Sequence changes in a computed minibinder against the bacterial ribonuclease VapC

The target was ribonuclease VapC from Bacteria, possibly one domain of the full protein, and the binder was a minibinder of 72 residues.

Target sequence: MKYLLDTNVLVDYLRKNVRINEDVLESGAGISILTQGELYYGAFKSKAPEVNLVLIDDMISEYGFPVIDIDDKAVLEYARVKANLEEKGKRLEDLDLLIAASALSIKLTLVTRNVKHFERIKGLKLLRV

Starting binder sequence, the first reference: SGVVRDRFAKILRAFPKDVQPEASRFADSLEAEFDAAGPSEGEAEDMLFVYLGRFLDHAFSVLDRKRAEAAQ

Computed backbone of the complex, before any changes:
């Protein structure tokens, strides 16, 4: 597995019928459990929660995405990255920091539309979509 | 063939019951298009992806109309 898919990539797939890049899928892609949680939150905020829950679960099942838990290695990376950014007077929301830290902890490339959001995190590999 | 109906059965049932008859009829029309095209297995998956987008657009428009009717 080489890639971690950010939430906005999956939202574009689910909401805008935008395909996920085939080379990313072939190289191996997973999602954070926090991304799964963000998708479920979006479903519960929608006009048809039950429909959107089915769409999310069917996407994960069809592609066979590993759902990556937040473990002690990810929390350690989160703490390091957060302290480093604050030392430079910069802030990111904790959810984004934990997703980025998950990618760092297992050396995955984060696939995102929002490279500028994550580019300040030292050592994080990014693939713009 | 039933391929479209089978693929969309679960998502169709997740819509409110008053939406399901119209959404089901639209799925039938997509099934007819699918059968007429006769796609290979690889082509079928690409078609089903496009059809899902069309199905959801239709079903959500039915939902919006049904909600507007109930508000009268």
């Amino acid at each position: 597995m080489k890639y971690l898919l950010d939430t906005n990539v999956l939202v574009d797939y689910l909401r805008k019928n935008v395909r996920i890049n085939e080379d990313v899928l072939e190289s191996g892609a997973g999602i954070s459990i926090l991304t799964q949680g963000e998708l479920y939150y979006g479903a519960f905020k929608s006009k048809a929660p039950e429909v959107n829950l089915v769409l999310i679960d069917d996407m994960i099942s069809e592609y066979g995405f590993p759902v990556i838990d937040i473990d002690d290695k990810a929390v350690l990376e989160y703490a390091r990255v957060k302290a480093n950014l604050e030392e430079k007077g910069k802030r990111l929301e904790d959810l984004d920091l934990l997703i980025a830290a998950s990618a760092l902890s297992i050396k995955l490339t984060l696939v995102t539309r929002n490279v500028k959001h994550f580019e300040r995190i030292k050592g994080l590999k990014l693939l713009r979509v | 063939s039933g391929v479209v109906r089978d693929r969309f059965a679960k998502i169709l049932r997740a819509f409110p019951k008053d939406v399901q008859p119209e959404a089901s009829r639209f799925a039938d029309s997509l099934e007819a298009e699918f059968d007429a095209a006769g796609p290979s297995e690889g082509e079928a998956e690409d078609m089903l992806f496009v059809y899902l987008g069309r199905f959801l657009d239709h079903a959500f428009s039915v939902l919006d109309r049904k909600r507007a009717e109930a508000a009268q």

All structures and outcomes reported here are computational predictions; none was measured in an experiment.

The first candidate carried Ala14Leu, in helix 1 of the binder. It was strongly disfavored by the calculation, and the reference was kept. In the reference, the small Ala14 side chain lay against Glu50 and Val51 of the target. The complex with leucine could not be modelled reliably, so its contacts are unknown. A likely reason is size: leucine is much bulkier than alanine, and the space beside these target residues may be too tight for it.

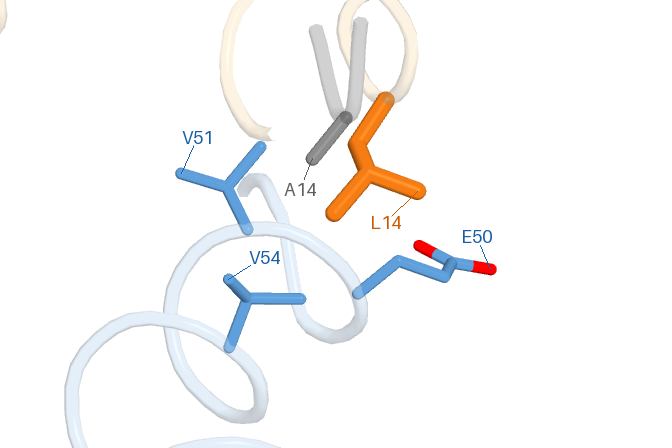
Close-up of Ala14Leu, with the old side chain in gray, the new one in orange and target residues Glu50, Val51 and Val54 in blue. The close-ups each come from a single predicted structure, whose polar contacts are dashed; a bond that most other predictions lack is treated as absent in the text.

The next candidate combined Phe49Leu + Arg67Asp, both in helix 3. Its predicted affinity was lower than that of the reference, which stayed in place. Phe49 had rested on target residues Tyr13, Asn17 and Arg19, while the side chain of Arg67 had hydrogen-bonded to the backbone of target Lys47. No dependable model showed what replaced these contacts. Leucine lacks the aromatic ring and aspartate reverses the charge of arginine, so either change may have contributed; the pair does not separate them.

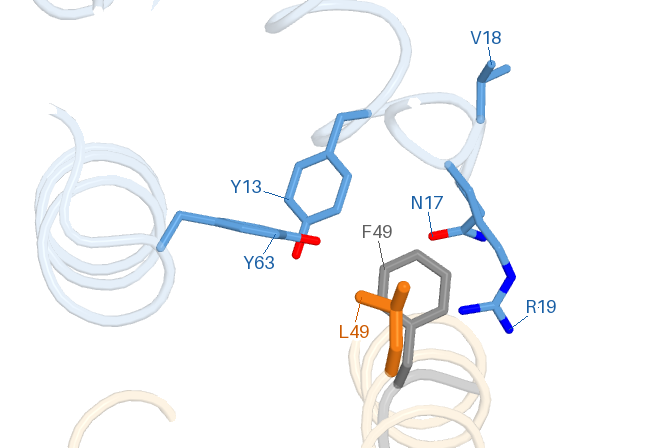
Close-up of Phe49Leu, with target residues Tyr13, Asn17, Val18, Arg19 and Tyr63.

Lys10Asn, in helix 1, was then tested alone. The substitution was predicted to be harmless, scarcely different from the reference, and was not carried forward. Lys10 had contacted Val54 and formed a salt bridge with Asp58, both on the target. Asparagine, shorter and uncharged, was left only marginally in reach of the two, and the neighboring binder residue Ile11 lost its contact with target Val51. The inference is that this salt bridge added little to the predicted binding of the starting design.

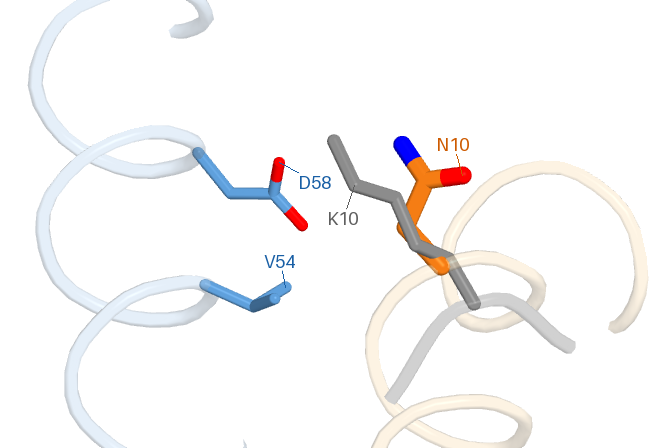
Close-up of Lys10Asn, with target residues Val54 and Asp58.

Phe49Leu + Gly53Thr placed two substitutions in helix 3. This candidate underperformed the reference by a wide margin in silico, and the reference did not change. Phe49 again gave up its place against target Tyr13, Asn17 and Arg19, while Gly53 had been only at the fringe of target Asn17. The new complex had no trustworthy model. Loss of the aromatic ring is a plausible contributor, but threonine is also larger than glycine, and the two effects cannot be told apart here.

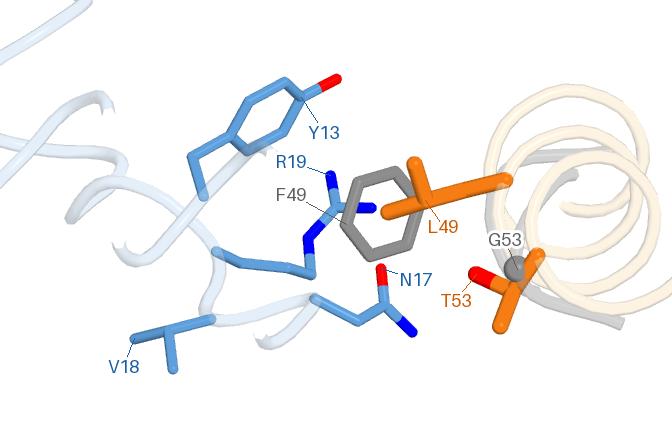
Close-up of Phe49Leu + Gly53Thr, with target residues Tyr13, Asn17, Val18 and Arg19.

Ala14Pro + Phe60Val changed helix 1 and helix 3 together. The predicted effect was strongly negative, and the reference was retained. Ala14 had contacted target Glu50 and Val51; Phe60 had covered target Lys47, Ala48 and Val51. Neither replacement could be placed with confidence in the complex. Proline commonly disrupts helices, which may account for much of the loss, though valine also offers less surface than phenylalanine.

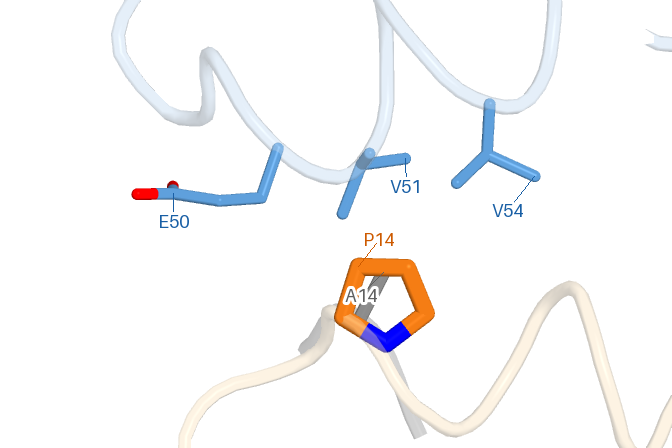
Close-up of Ala14Pro, laid onto the pose of the earlier design, with target residues Glu50, Val51 and Val54.

Ala27Leu was a single substitution in helix 2. It was favored by the calculation and became the new reference. Neither alanine nor leucine at this position had a steady contact with the target, and Ile11 of the binder even lost its contact with target Val51. The interface therefore does not explain the gain. An effect within the binder itself is possible, but the contacts give no evidence for it.

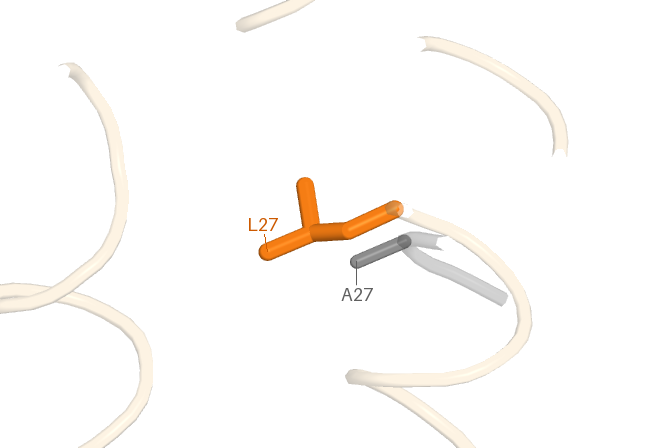
Close-up of Ala27Leu, where no target residue is near enough to be drawn.

Phe15Tyr + Phe49Tyr added a hydroxyl group to two aromatic side chains, one in a loop and one in helix 3. The candidate underperformed in silico, so the reference, now with Leu27, was kept. Tyr15 still lay against target Val51. Tyr49 kept Tyr13, Asn17 and Arg19 of the target and gained side-chain hydrogen bonds to the backbone of target Tyr13 and Val18. Elsewhere, Lys10 lost its salt bridge with target Asp58. The contacts do not account for the decline; they show only that added hydrogen bonds did not guarantee a better prediction.

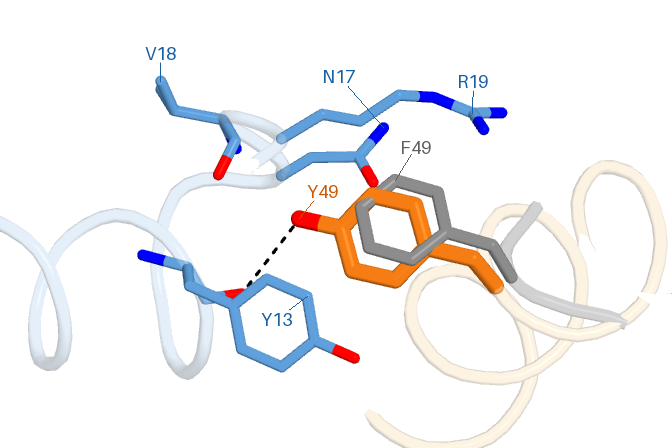
Close-up of Phe49Tyr, with target residues Tyr13, Asn17, Val18 and Arg19.

Glu45Tyr + Leu56Gln changed two positions in helix 3. The predicted effect was positive and large, and this candidate became the reference. Glu45 had sat near target Glu62, which has the same negative charge. Tyr45 removed that clash of charges and came to lie at the margin of target Arg19, Glu22, Leu25 and Tyr63. Gln56 kept the contact with target Leu55. Around them, Arg7 gained a salt bridge with target Asp58 while Lys10 lost its own; Ile11 gained contact with Asp58; Ala14 exchanged Glu50 for Val54; and Phe60 lost Ala48. Relief of the repulsion at position 45 is a reasonable inference, but the pair does not isolate it.

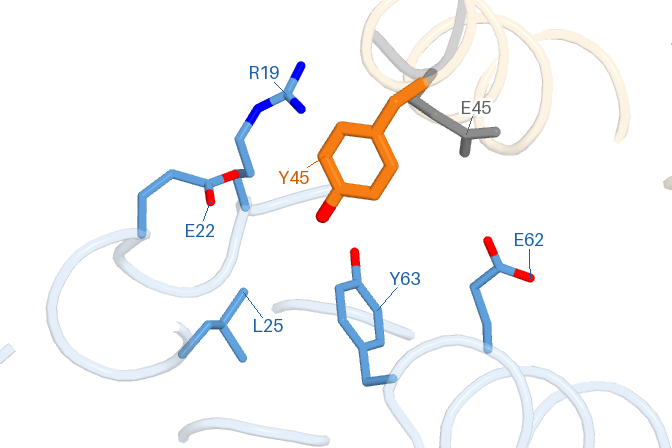
Close-up of Glu45Tyr, with target residues Arg19, Glu22, Leu25, Glu62 and Tyr63.

Val50Glu + Gln56Pro followed, again in helix 3. It was heavily disfavored by the calculation, and the reference remained. Val50 had only grazed target Arg19, whereas Gln56 had lain against target Leu55. With both replaced, no reliable complex was obtained. The glutamate would bring a charge opposite to that of Arg19, but any benefit was not visible in the outcome. Proline within a helix is the likelier source of harm.

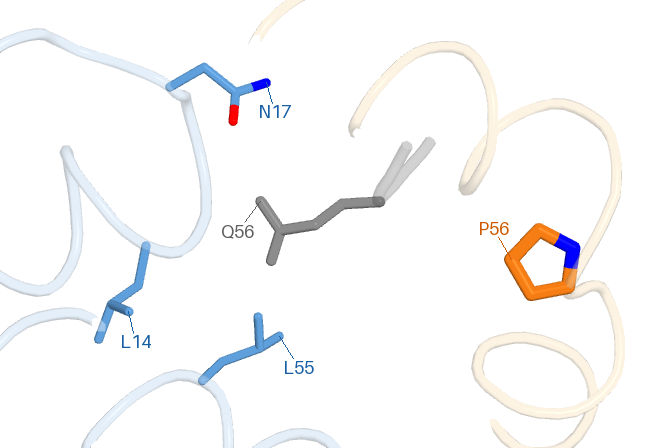
Close-up of Gln56Pro, laid onto the pose of the earlier design, with target residues Leu14, Asn17 and Leu55.

Leu52Arg + Gln56Leu introduced a charged residue at one helix 3 position and restored the starting residue at another. Predicted affinity was higher, and the candidate became the reference. Leu52 had made only a packing contact with target Tyr13. Arg52 kept that contact and added hydrogen bonds to Tyr13 and Asn17, including one to the backbone of Tyr13. Leu56 stayed on target Leu55. Phe49 gained a hydrogen bond from its own backbone to target Asn17, along with contact to Val18. The added polar contacts of arginine may explain the gain, although Gln56Leu could have shared in it.

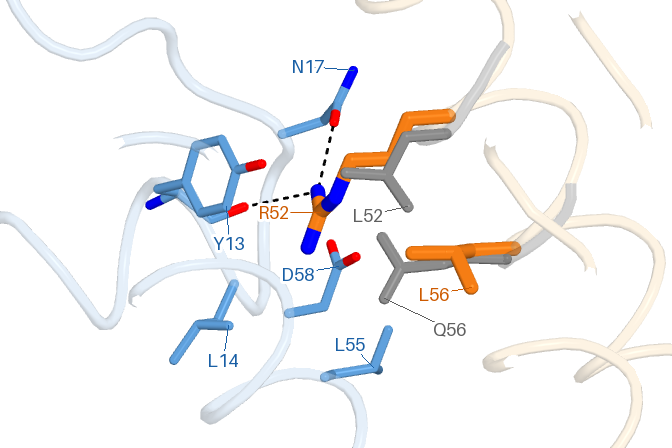
Close-up of Leu52Arg + Gln56Leu, with target residues Tyr13, Leu14, Asn17, Leu55 and Asp58.

Ala14Val + Leu56Ala altered helix 1 and helix 3. The pair was predicted to be very harmful, and the reference was unchanged. Val14 touched the same target residues as Ala14, Val51 and Val54, but Ala56 lost the contact with target Leu55. Arg52 gave up its hydrogen bonds to Tyr13, instead bonding to the backbone of target Leu55 and forming a salt bridge with Asp58. Phe49 lost its backbone hydrogen bond to Asn17, and Asp57 of the binder gained one to the same residue. The short alanine side chain probably left Leu55 poorly covered, but extra bulk at position 14 may also have counted.

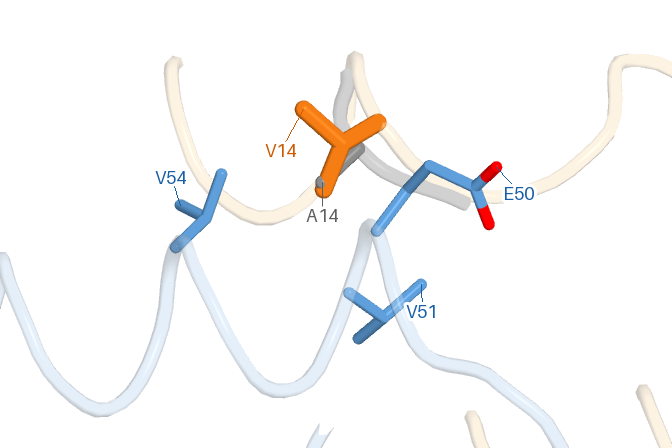
Close-up of Ala14Val, with target residues Glu50, Val51 and Val54.

Tyr45Glu + Phe60Tyr came next, returning position 45 to its starting residue. The candidate fell below the reference in silico and was not adopted. Glu45 was once more close to target Glu62, with like charges facing each other. Phe60 had rested on target Val51 and Leu55; Tyr60 instead contacted Lys47 and hydrogen-bonded to Asn52. Arg7 also lost its salt bridge with target Asp58. Renewed repulsion at Glu62 fits the decline, as does the loss of nonpolar contact at position 60, and the pair leaves their shares open.

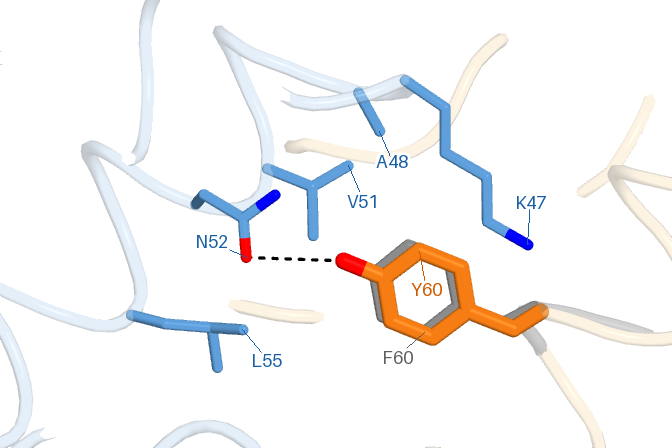
Close-up of Phe60Tyr, with target residues Lys47, Ala48, Val51, Asn52 and Leu55.

Arg7His + Arg67Glu replaced two arginines, one in helix 1 and one in helix 3. Predicted affinity was lower, and the reference stood. Arg7 had formed salt bridges with target Asp58 and Glu62, but His7 reached only the edge of Glu62. Arg67 had hydrogen-bonded to the backbone of target Lys47, and Glu67 was barely within range of that residue. Histidine is shorter than arginine and often uncharged, so weaker pairing with the acidic target residues is a likely factor, alongside the change at position 67.

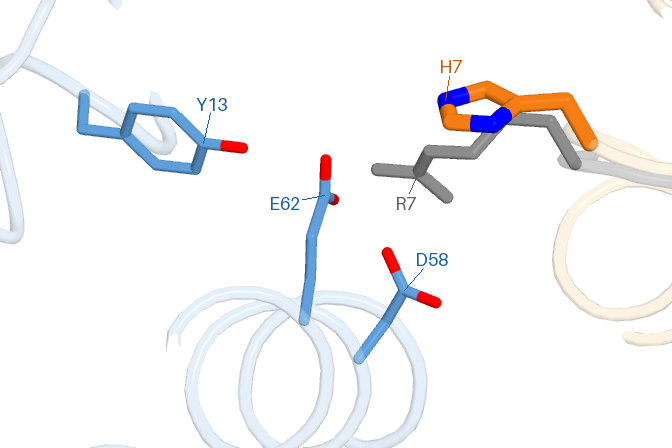
Close-up of Arg7His, with target residues Tyr13, Asp58 and Glu62.

Asp64Glu + Arg67Gln involved two polar positions in helix 3. Together they were predicted to be harmless, leaving the outcome essentially level with the reference, which was kept. Asp64 had formed a salt bridge with target Lys47, and Glu64 held no steady contact with the target. Gln67 preserved the side-chain hydrogen bond to the backbone of Lys47. It appears that this hydrogen bond does not need a full charge, and that the salt bridge at position 64 matters little to the prediction.

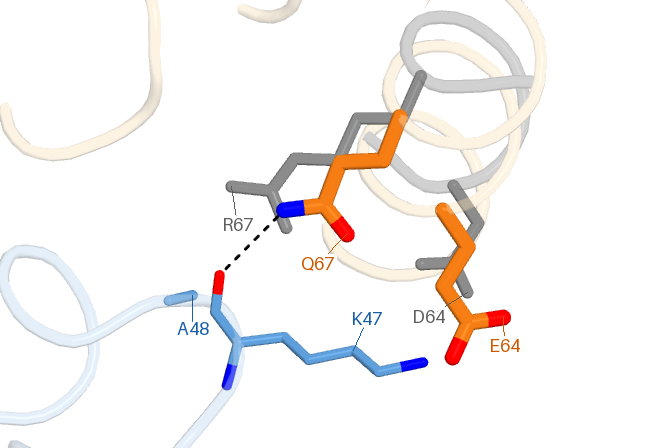
Close-up of Asp64Glu + Arg67Gln, with target residues Lys47 and Ala48.

Arg7His + Ala14Tyr changed two positions in helix 1. The calculation disfavored the candidate strongly, and the reference did not move. His7 lost the salt bridges with target Asp58 and Glu62. Tyr14 gained contacts with Leu55 and Asp58, including a hydrogen bond to Asp58, and kept Val54 but gave up Val51. Lys10 formed a salt bridge with Asp58, yet Ile11 lost both Leu55 and Asp58, and Asp64 lost Lys47. The large tyrosine probably displaced its neighbors, though the loss of Arg7 may have added to the harm.

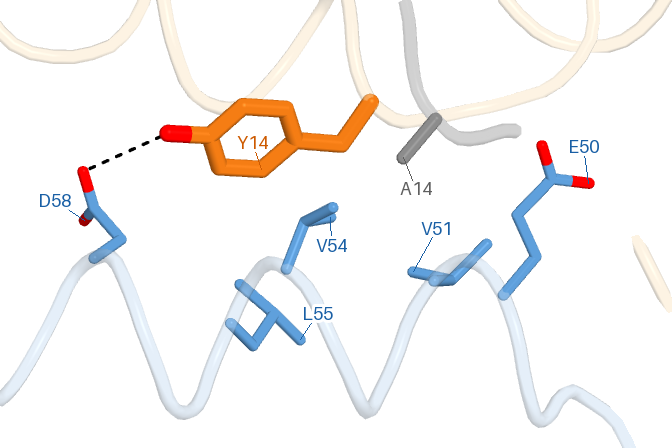
Close-up of Ala14Tyr, with target residues Glu50, Val51, Val54, Leu55 and Asp58.

Ile11Leu was a single substitution in helix 1. Its predicted effect was strongly negative, and the reference was retained. Ile11 had contacted target Leu55 and Asp58; Leu11 kept both and added Val54. Lys10 also gained contact with Val54, while Phe60 lost Leu55. The two side chains are equally nonpolar and differ only in shape, and the modest rearrangement of contacts does not explain so large a drop.

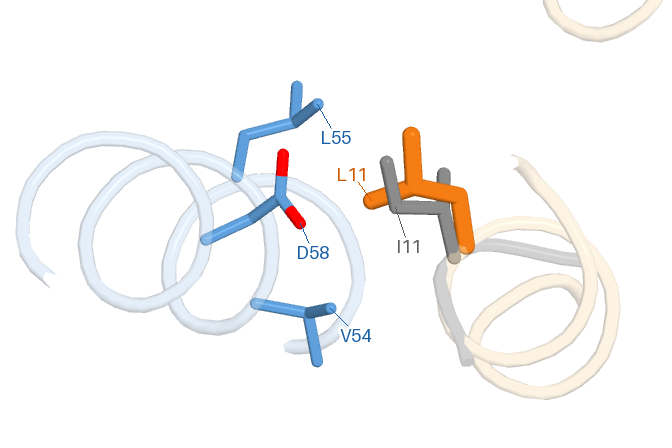
Close-up of Ile11Leu, with target residues Val54, Leu55 and Asp58.

Phe49Lys + Leu56Phe altered two helix 3 positions. The candidate was far inferior to the reference in silico and was not carried forward. Phe49 had contacted target Tyr13, Asn17, Val18 and Arg19 and had made a backbone hydrogen bond to Asn17. Lys49 lost all of these and only skirted Glu62. Phe56 still lay against target Leu55. Arg52 gained a salt bridge with Asp58 but lost its hydrogen bonds to Asn17 and the backbone of Tyr13. Exchanging an aromatic ring for a charged, flexible chain is the probable main cause, although Leu56Phe was not tested separately.

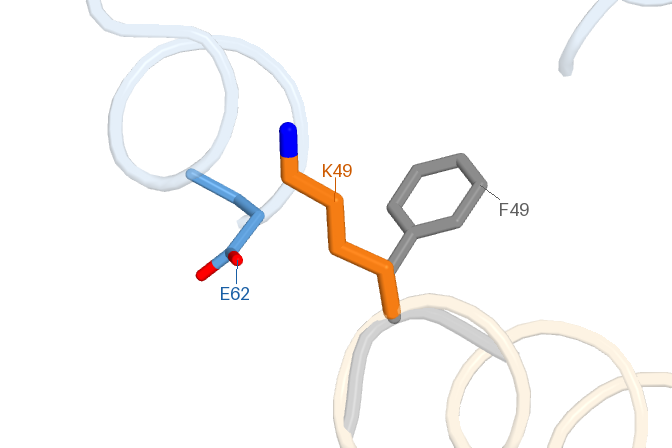
Close-up of Phe49Lys, with the old binder laid onto the new pose and target residue Glu62 drawn.

The best design overall was therefore the reference carrying Ala27Leu + Glu45Tyr + Leu52Arg relative to the starting sequence, with leucine at position 56 as at the start. Its predicted affinity was far higher than that of the starting design, and its modelled interface was confident.

Final binder sequence: SGVVRDRFAKILRAFPKDVQPEASRFLDSLEAEFDAAGPSEGEAYDMLFVYRGRFLDHAFSVLDRKRAEAAQ

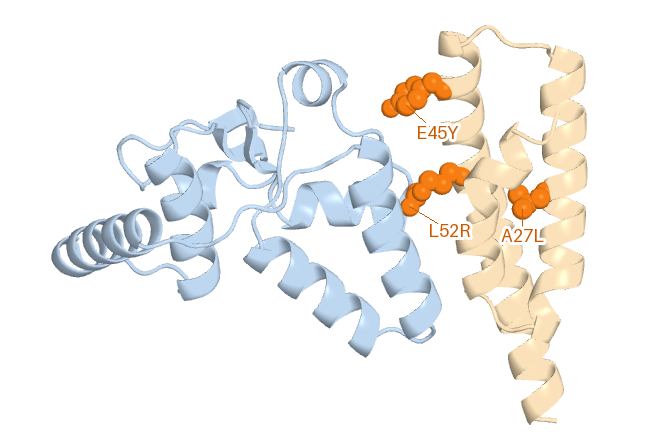
The whole final complex, with the target in pale blue, the binder in pale orange and the side chains that differ from the start as orange spheres.

Taken together, the predictions favor a binder that meets the nonpolar surface of target Val51, Val54 and Leu55 with closely fitted side chains. Position 14 calls for a small residue: alanine was best, leucine alone was very harmful, and valine, tyrosine and proline all appeared in strongly disfavored pairs. Position 11 favors isoleucine, since even leucine was costly. Position 56 suits leucine, and glutamine was tolerated in a successful pair; alanine, proline and phenylalanine occurred only in poor ones. Phenylalanine is preferred at position 60, with the caveat that valine and tyrosine were tested only beside other changes.

Around target Tyr13, Asn17, Val18 and Arg19, the predictions favor phenylalanine at position 49. Leucine, tyrosine and lysine there all belonged to losing pairs, tyrosine despite keeping the contacts. Arginine at position 52 adds hydrogen bonds to Tyr13 and Asn17, though its benefit was never isolated.

The acidic target residues Asp58 and Glu62 favor a positive residue at position 7 and disfavor a negative one at position 45, where tyrosine was the better choice; this evidence too comes from pairs. Near target Lys47, position 67 needs a side chain that can hydrogen-bond to the backbone: arginine and glutamine both served, while aspartate and glutamate appeared in weaker candidates. The salt bridges from positions 10 and 64 seem dispensable, the former judged only in the starting design. Leucine at position 27 helped without touching the target, for reasons the contacts do not reveal.

The main things to avoid are extra bulk at position 14, proline in the interface helices, negative charge facing Glu62 and loss of the aromatic ring at position 49. New contacts alone are a poor guide, because several candidates gained them and were still predicted to bind less well.